Point mutations in a minibinder against an Actinomycetes PNKP phosphatase domain protein

The target is a polynucleotide kinase PNKP phosphatase domain-containing protein from Actinomycetes, or possibly one domain of it.

Target sequence: MSRPVAVLDIDGTVADVRHRLHLLDSDSPSKWADFFDAAGDDEVLPQGAELAHKLAADHDIVWLTGRPARIMELTRRWLAEQGLPPGALLMQREGDKRPARVVKLERIQELQYRHTVVMIVDDDPRVVRHLREAGLPVHQATWSPWTPRHGNEDEVAPGGARYLSSFQNGDTGPTPPPSG

Starting binder: MKLTKKERAERNARRLEKLYEKYKSNPKYKGKKESIILMYIAVDVKDESLRQFIVSEMNKVEKEEQKKQ

Predicted starting complex, target first:
């Protein structure tokens, strides 16, 4: 009998992304790639690490992240280096341009075929709202200020800048790695 | 004995009240926001009806906490 599952986001939940947010203020077509490539230098969010360790005592952990699959090895290494619990790592496939909230809902519903999912933790209010509307148990991580961090979300303010939620919409969603 | 929907909700509310006091008095949770304490309770309970009830309460509390930020 498999253990109950807890699903955890990475960016803004256990990984402090603030040191790399300035990369999104660029007009560069590579700004999202630069943003994600800098993830190896993230500091851990202590509140998220505490939560992950508490949950891992009695649950299988699934890391469900909008990070592109091409940084899978960077992400696995970072999780291990921070001493975070091991678990399945589900990432955004390259070429999947659907909003992260939609992709995450589908992945969680797939998990539910074989597992009891007792809690999902995510900092993105759009993901949280979407998953709750589907009847899922969600706790919103609020220990790091939320900012838009996924290039396939359609929340764009052309020419407008909001200090903490400003971003440029780009079709910069991750591309699947060449090796399948 | 089968309970009505209202009776199940009242039982779950009483069960949650007892669990919440137990968790809040535990030094492990000192200083934690109410929504975080409720989240820890929700993941520990075995009864799915009770978990769903606790998650509903957690969501309400979380919304109130965000208004105070």

All structures and effects on binding described here are computed, and none has been measured.

1. Glu62→Asp, in helix 3 of the binder, scores far below the starting design. Glu62 forms a salt bridge with target Arg132, hydrogen-bonds to the backbone of target Gln140 and rests against that residue. Aspartate keeps the salt bridge but loses the Gln140 contacts. It has the same charge on a side chain one methylene shorter, which suggests that reach matters here and that charge alone is not enough.

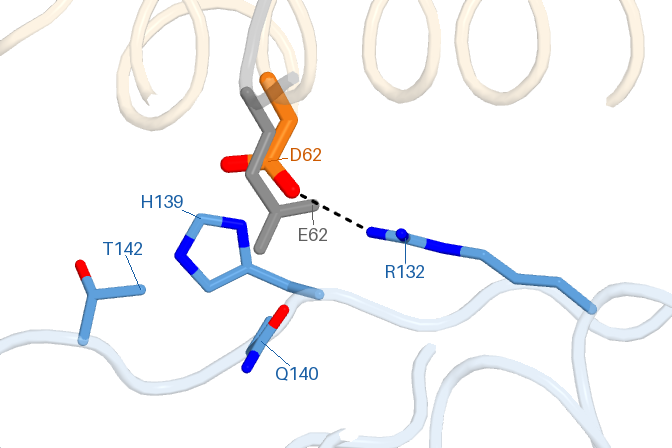
Binder Glu62→Asp beside target Arg132 and Gln140, with the old side chain in gray, the new one in orange and target residues in blue. Dashes in these pictures mark polar contacts in a single prediction; the text counts only contacts that most of the models share.

2. With Ala42→Met in helix 2, predicted binding is much weaker than for the starting design, which remains the running best. The alanine only grazes target Met119, so a longer hydrophobic side chain could in principle add packing. Instead, the variant cannot be placed on the target with confidence. There may be too little room for methionine, though no reliable structure shows a clash.

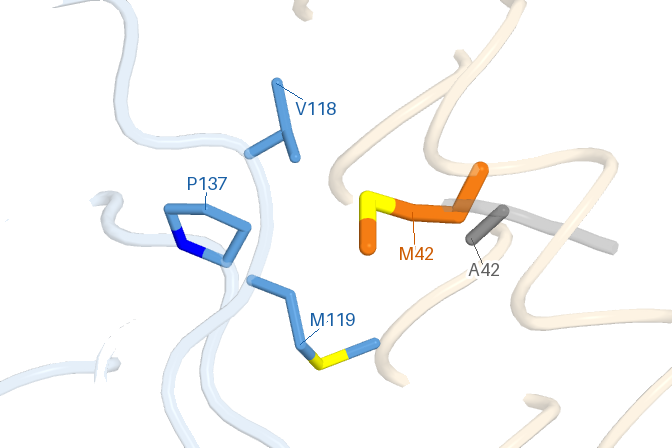
Binder Ala42→Met near target Val118, Met119 and Pro137.

3. Lys32→His/Met39→Gln is predicted to be strongly deleterious. In the running best, the binder's loop residue Lys32 pairs with target Glu50, while Met39 in helix 2 lies against target Leu51, Met119 and His139. The variant has no dependable binding mode. Histidine is mostly uncharged at neutral pH, and glutamine brings a polar amide to a largely hydrophobic patch, so either mutation or both could be responsible.

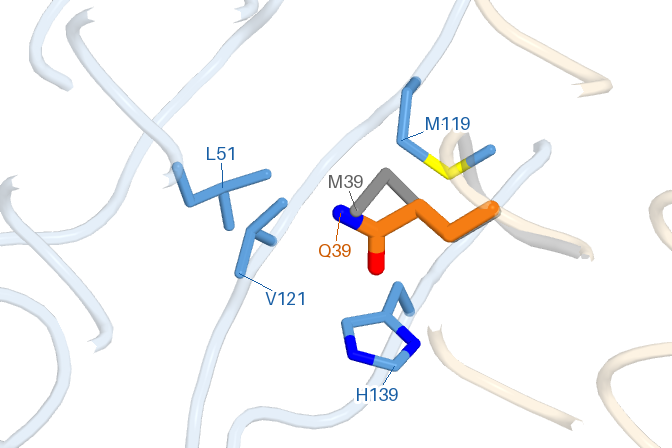
Binder Met39→Gln, overlaid on the earlier design's pose, with target Leu51, Met119, Val121 and His139.

4. Tyr40→Thr makes the modelled interface deteriorate sharply. The tyrosine extends from helix 2 to pack against target Leu51 and Lys54, whereas threonine only brushes Lys54. The binder also shifts, and its Met58 loses contact with target Met119. A short, branched side chain probably cannot cover the surface that the ring does, and the effect reaches as far as helix 3.

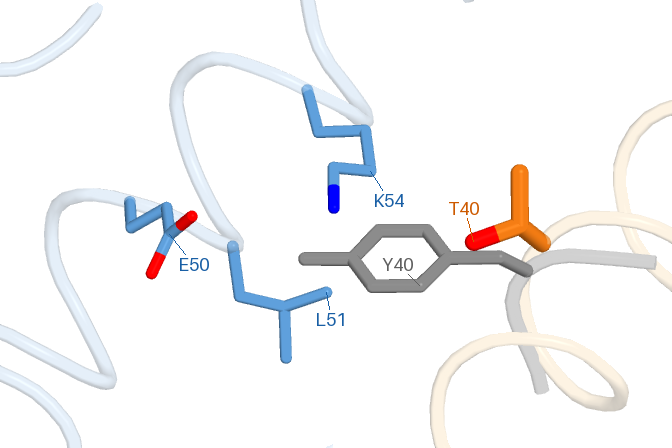
Binder Tyr40→Thr beside target Glu50, Leu51 and Lys54.

5. Val55→Met scores far below the running best. The binder's valine, in helix 3, sits against target Pro137, a compact hydrophobic pairing. With methionine the prediction gives no trustworthy arrangement of the two chains. Both side chains are nonpolar, so size or shape is the likelier problem: the proline ring may lie too close to accommodate a longer partner.

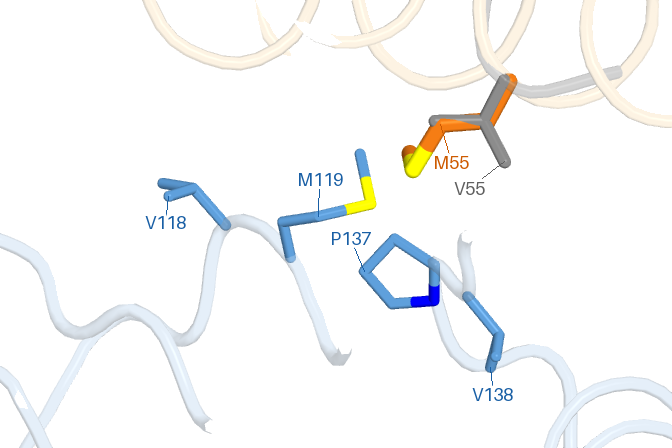
Binder Val55→Met, superimposed on the earlier design's pose, with target Val118, Met119, Pro137 and Val138.

6. Met39→Leu is predicted to be neutral, and the running best keeps its methionine. Leucine still packs against target Leu51 and His139, although it gives up the contact with target Met119. This helix 2 position appears to tolerate another hydrophobic side chain of similar volume, even when the packing differs in detail.

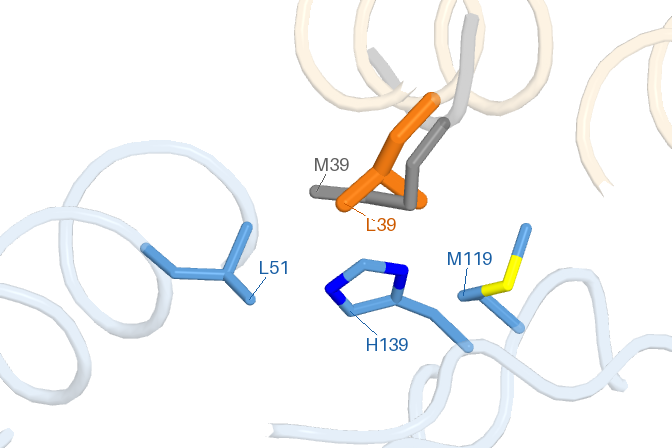
Binder Met39→Leu among target Leu51, Met119 and His139.

7. For Glu62→Pro, predicted binding is much weaker. No reliable complex emerges, so the explanation rests on chemistry. Proline can reproduce neither the glutamate's salt bridge to target Arg132 nor its hydrogen bond to the target Gln140 backbone. It also lacks the amide hydrogen that a helix uses for its own hydrogen bonding, and may distort helix 3.

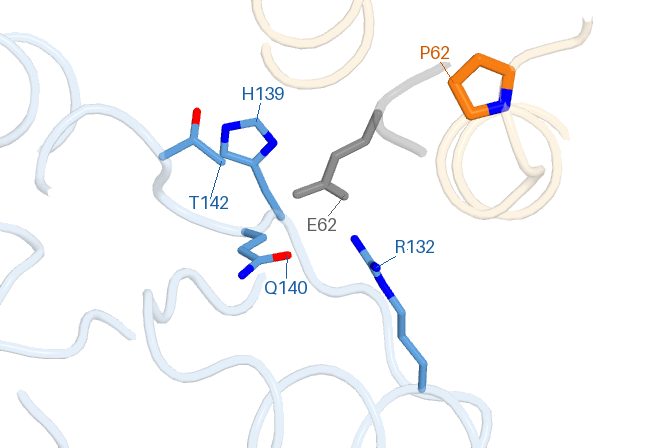
Binder Glu62→Pro, overlaid on the earlier design's pose, with target Arg132, His139, Gln140 and Thr142.

8. Lys28→Ala scores above the starting design and becomes the running best. This binder loop lysine sits close to target Lys54, putting positive charges side by side. Alanine is uncharged and makes only light contact with that residue. Since it adds little packing, the gain most plausibly comes from relieving repulsion, an example of how trimming a side chain can help an interface.

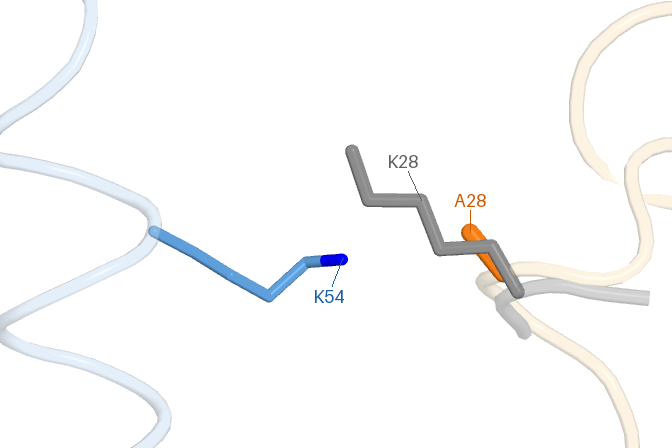
Binder Lys28→Ala next to target Lys54.

9. Lys67→Arg leaves predicted binding essentially unchanged and is not carried forward. The position lies near the end of the binder's helix 3, where neither side chain makes a persistent contact with the target. A swap that preserves charge at such a site would be expected to do little.

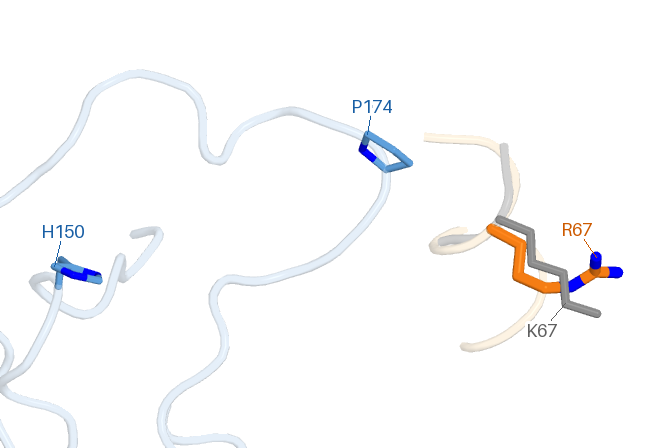
Binder Lys67→Arg, with target His150 and Pro174.

10. Met39→Leu/Asn59→Ser scores far below the running best. Here Leu39 keeps the packing on target Leu51, Met119 and His139. In helix 3, binder Ser59 still hydrogen-bonds to target Arg132 but no longer lies against it as asparagine does, while binder Glu62 gains contact with target His139. Leucine alone is neutral in variant 6, so suspicion falls on the smaller serine, but that mutation is not tested alone and the combination could be the cause.

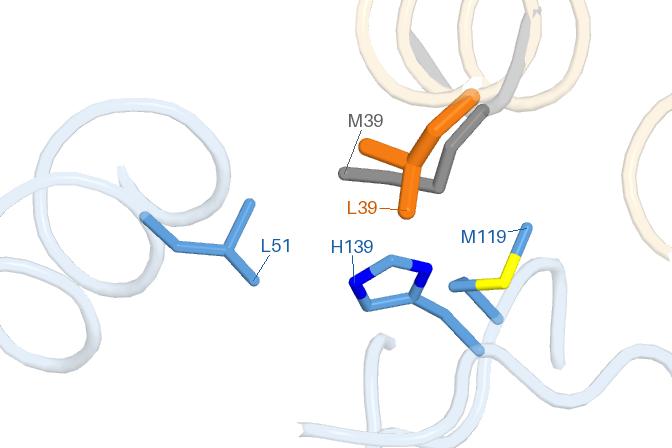
The Met39→Leu mutation of this binder variant, with target Leu51, Met119 and His139.

11. With Val43→Ser the modelled interface improves, and the mutation joins Ala28 in the running best. The valine, in helix 2, packs against target Leu55, His59, Val118 and Met119 and makes a backbone hydrogen bond with His59. Serine retains only the hydrogen bond, while binder Met39 gains contact with target Leu55. Losing so much packing would usually hurt, and the contacts do not fully explain the result. Perhaps a smaller residue lets the neighboring side chains settle more closely.

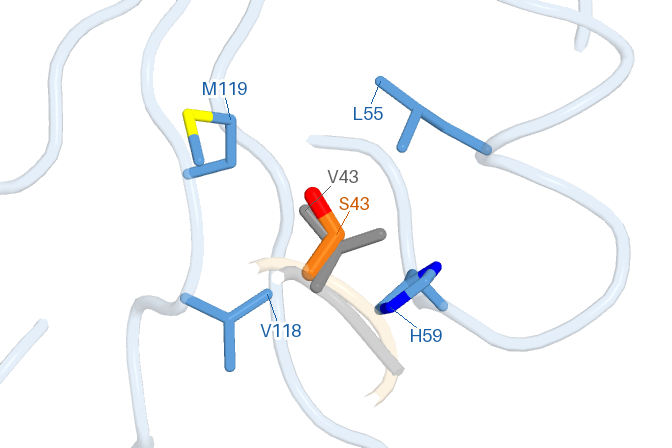
Binder Val43→Ser among target Leu55, His59, Val118 and Met119.

12. Met58→Asp is predicted to be highly deleterious. The methionine reaches from helix 3 to target Met119 and His139, which binder Met39 also contacts from helix 2. The aspartate variant finds no convincing position on the target. A short, charged side chain would probably both forfeit that packing and be costly to strip of water in a largely nonpolar setting.

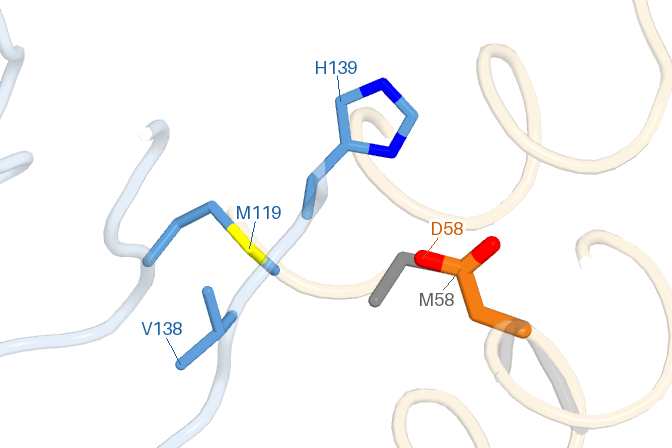
Binder Met58→Asp, placed on the earlier design's pose, with target Met119, Val138 and His139.

13. Ile36→Met/Glu62→Gln gives stronger predicted binding, and both mutations enter the running best. In helix 2, Ile36 only skims target His139, whereas Met36 packs against target Leu51 and Trp143; binder Tyr40 meanwhile loses its Leu51 contact. Gln62 trades the salt bridge for hydrogen bonds to target Arg132 and His139, keeps the bond to the target Gln140 backbone and packs against that residue. Glutamine has the reach of glutamate, which fits the idea that length matters more than charge here. Because the mutations arrive together, neither can be credited individually.

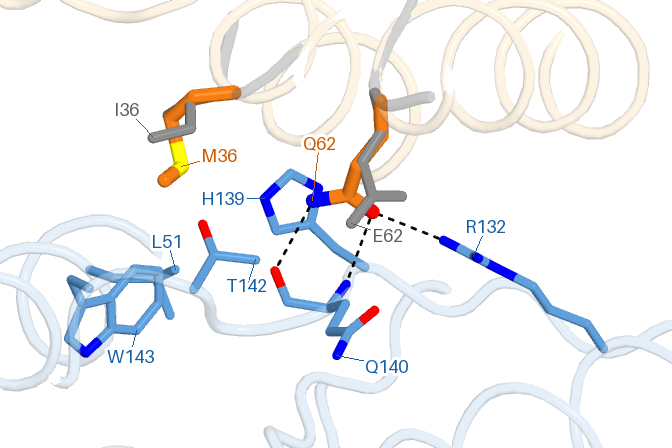
Binder Ile36→Met/Glu62→Gln, with target Leu51, Arg132, His139, Gln140 and Trp143.

14. After Ser35→Thr, the modelled interface deteriorates markedly. Either side chain at this helix 2 position makes only glancing contact with target His139, but with threonine the binder shifts. Its Tyr29 comes away from target Lys54, and its Gln62 loses the hydrogen bond to target His139. The extra methyl group may be enough to change how the helix sits, although the local contacts reveal no cause.

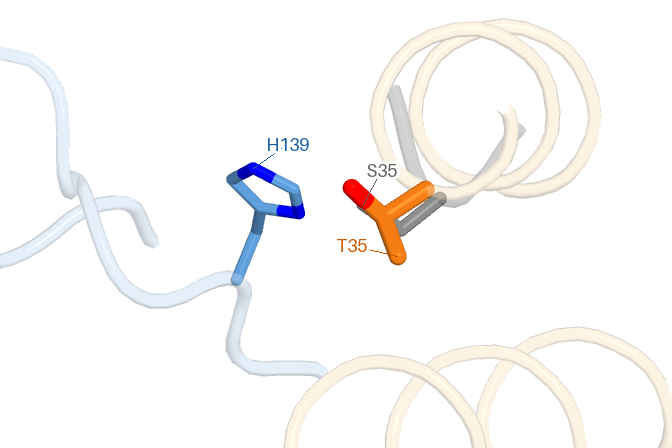
Binder Ser35→Thr beside target His139.

15. Met58→Val/Gln66→Glu, both in helix 3, scores far below the running best. Before the change, Met58 packs against target Met119 and His139, and Gln66 hydrogen-bonds to target Gln140. Afterward the binder's placement is too uncertain to read contacts from. Valine is shorter than methionine and less favorable in a helix, while glutamate adds a charge and removes a side-chain hydrogen-bond donor. Either could contribute, and this variant does not separate them.

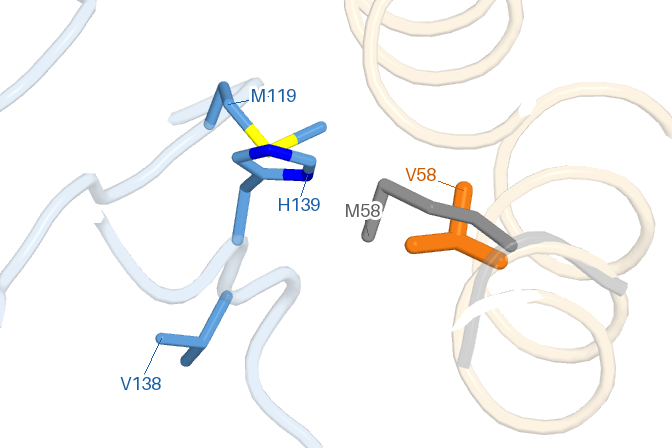
Binder Met58→Val, superimposed on the earlier design's pose, with target Met119, Val138 and His139.

16. Ser43→Ala scores about level with the running best, so serine stays. Alanine preserves the backbone hydrogen bond with target His59, and the serine hydroxyl seems dispensable. Taken with variant 11, this suggests that the advantage over valine at binder position 43 comes from small size more than from polarity.

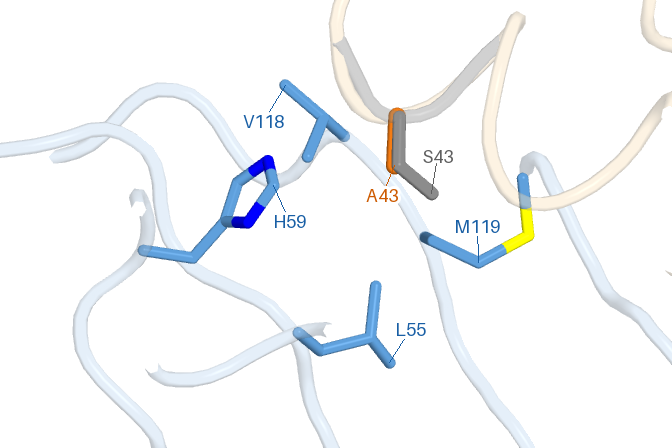
Binder Ser43→Ala among target Leu55, His59, Val118 and Met119.

17. Met58→Phe makes predicted binding much weaker. In place of the methionine's packing on target Met119 and His139, there is no well-defined complex. Phenylalanine is hydrophobic too, so nonpolar character appears insufficient. Together with the aspartate and valine variants, this points to a site suited to a long, flexible, unbranched side chain.

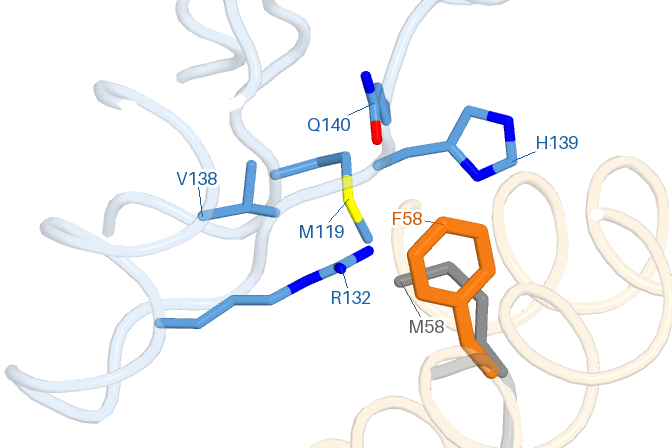
Binder Met58→Phe, overlaid on the earlier design's pose, with target Met119, Arg132, Val138, His139 and Gln140.

The best design overall is variant 13, which carries Lys28→Ala/Ile36→Met/Val43→Ser/Glu62→Gln. It scores far above the starting design, and its interface is predicted with confidence.

Final binder: MKLTKKERAERNARRLEKLYEKYKSNPAYKGKKESMILMYIASDVKDESLRQFIVSEMNKVQKEEQKKQ

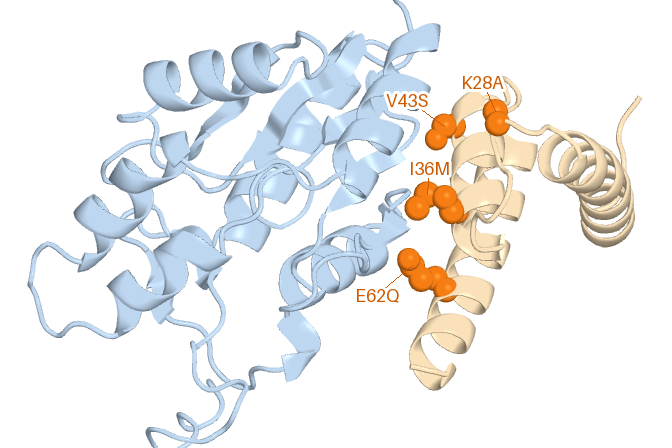
The whole final complex, with the target in pale blue, the binder in pale orange and side chains that differ from the start as orange spheres.

The predictions favor a binder that covers the target's Leu51, Leu55, Met119, His139 and Trp143 with flexible hydrophobic side chains. Binder Met36, Met39 and Met58 do this, with leucine tolerated as a single mutation at 39 and no tested replacement tolerated at 58. Alongside them, the models favor the large Tyr40 against target Lys54 and Leu55, and the compact Val55 against target Pro137. Binder positions 35, 42 and 43 are best kept small.

Around that core, the favored design offers polar side chains with enough reach. Binder Asn59 and Gln62 hydrogen-bond to target Arg132, Gln62 also engages target His139 and Gln140, and Gln66 bonds to Gln140 as well. In the binder's loop, Lys32 pairs with target Glu50, while an uncharged residue at 28 suits the neighboring target Lys54.

On the binder, the predictions argue against a positive charge at 28, added bulk at 35, 42 or 55, a short residue such as threonine at 40, aspartate or phenylalanine at 58, and aspartate or proline at 62.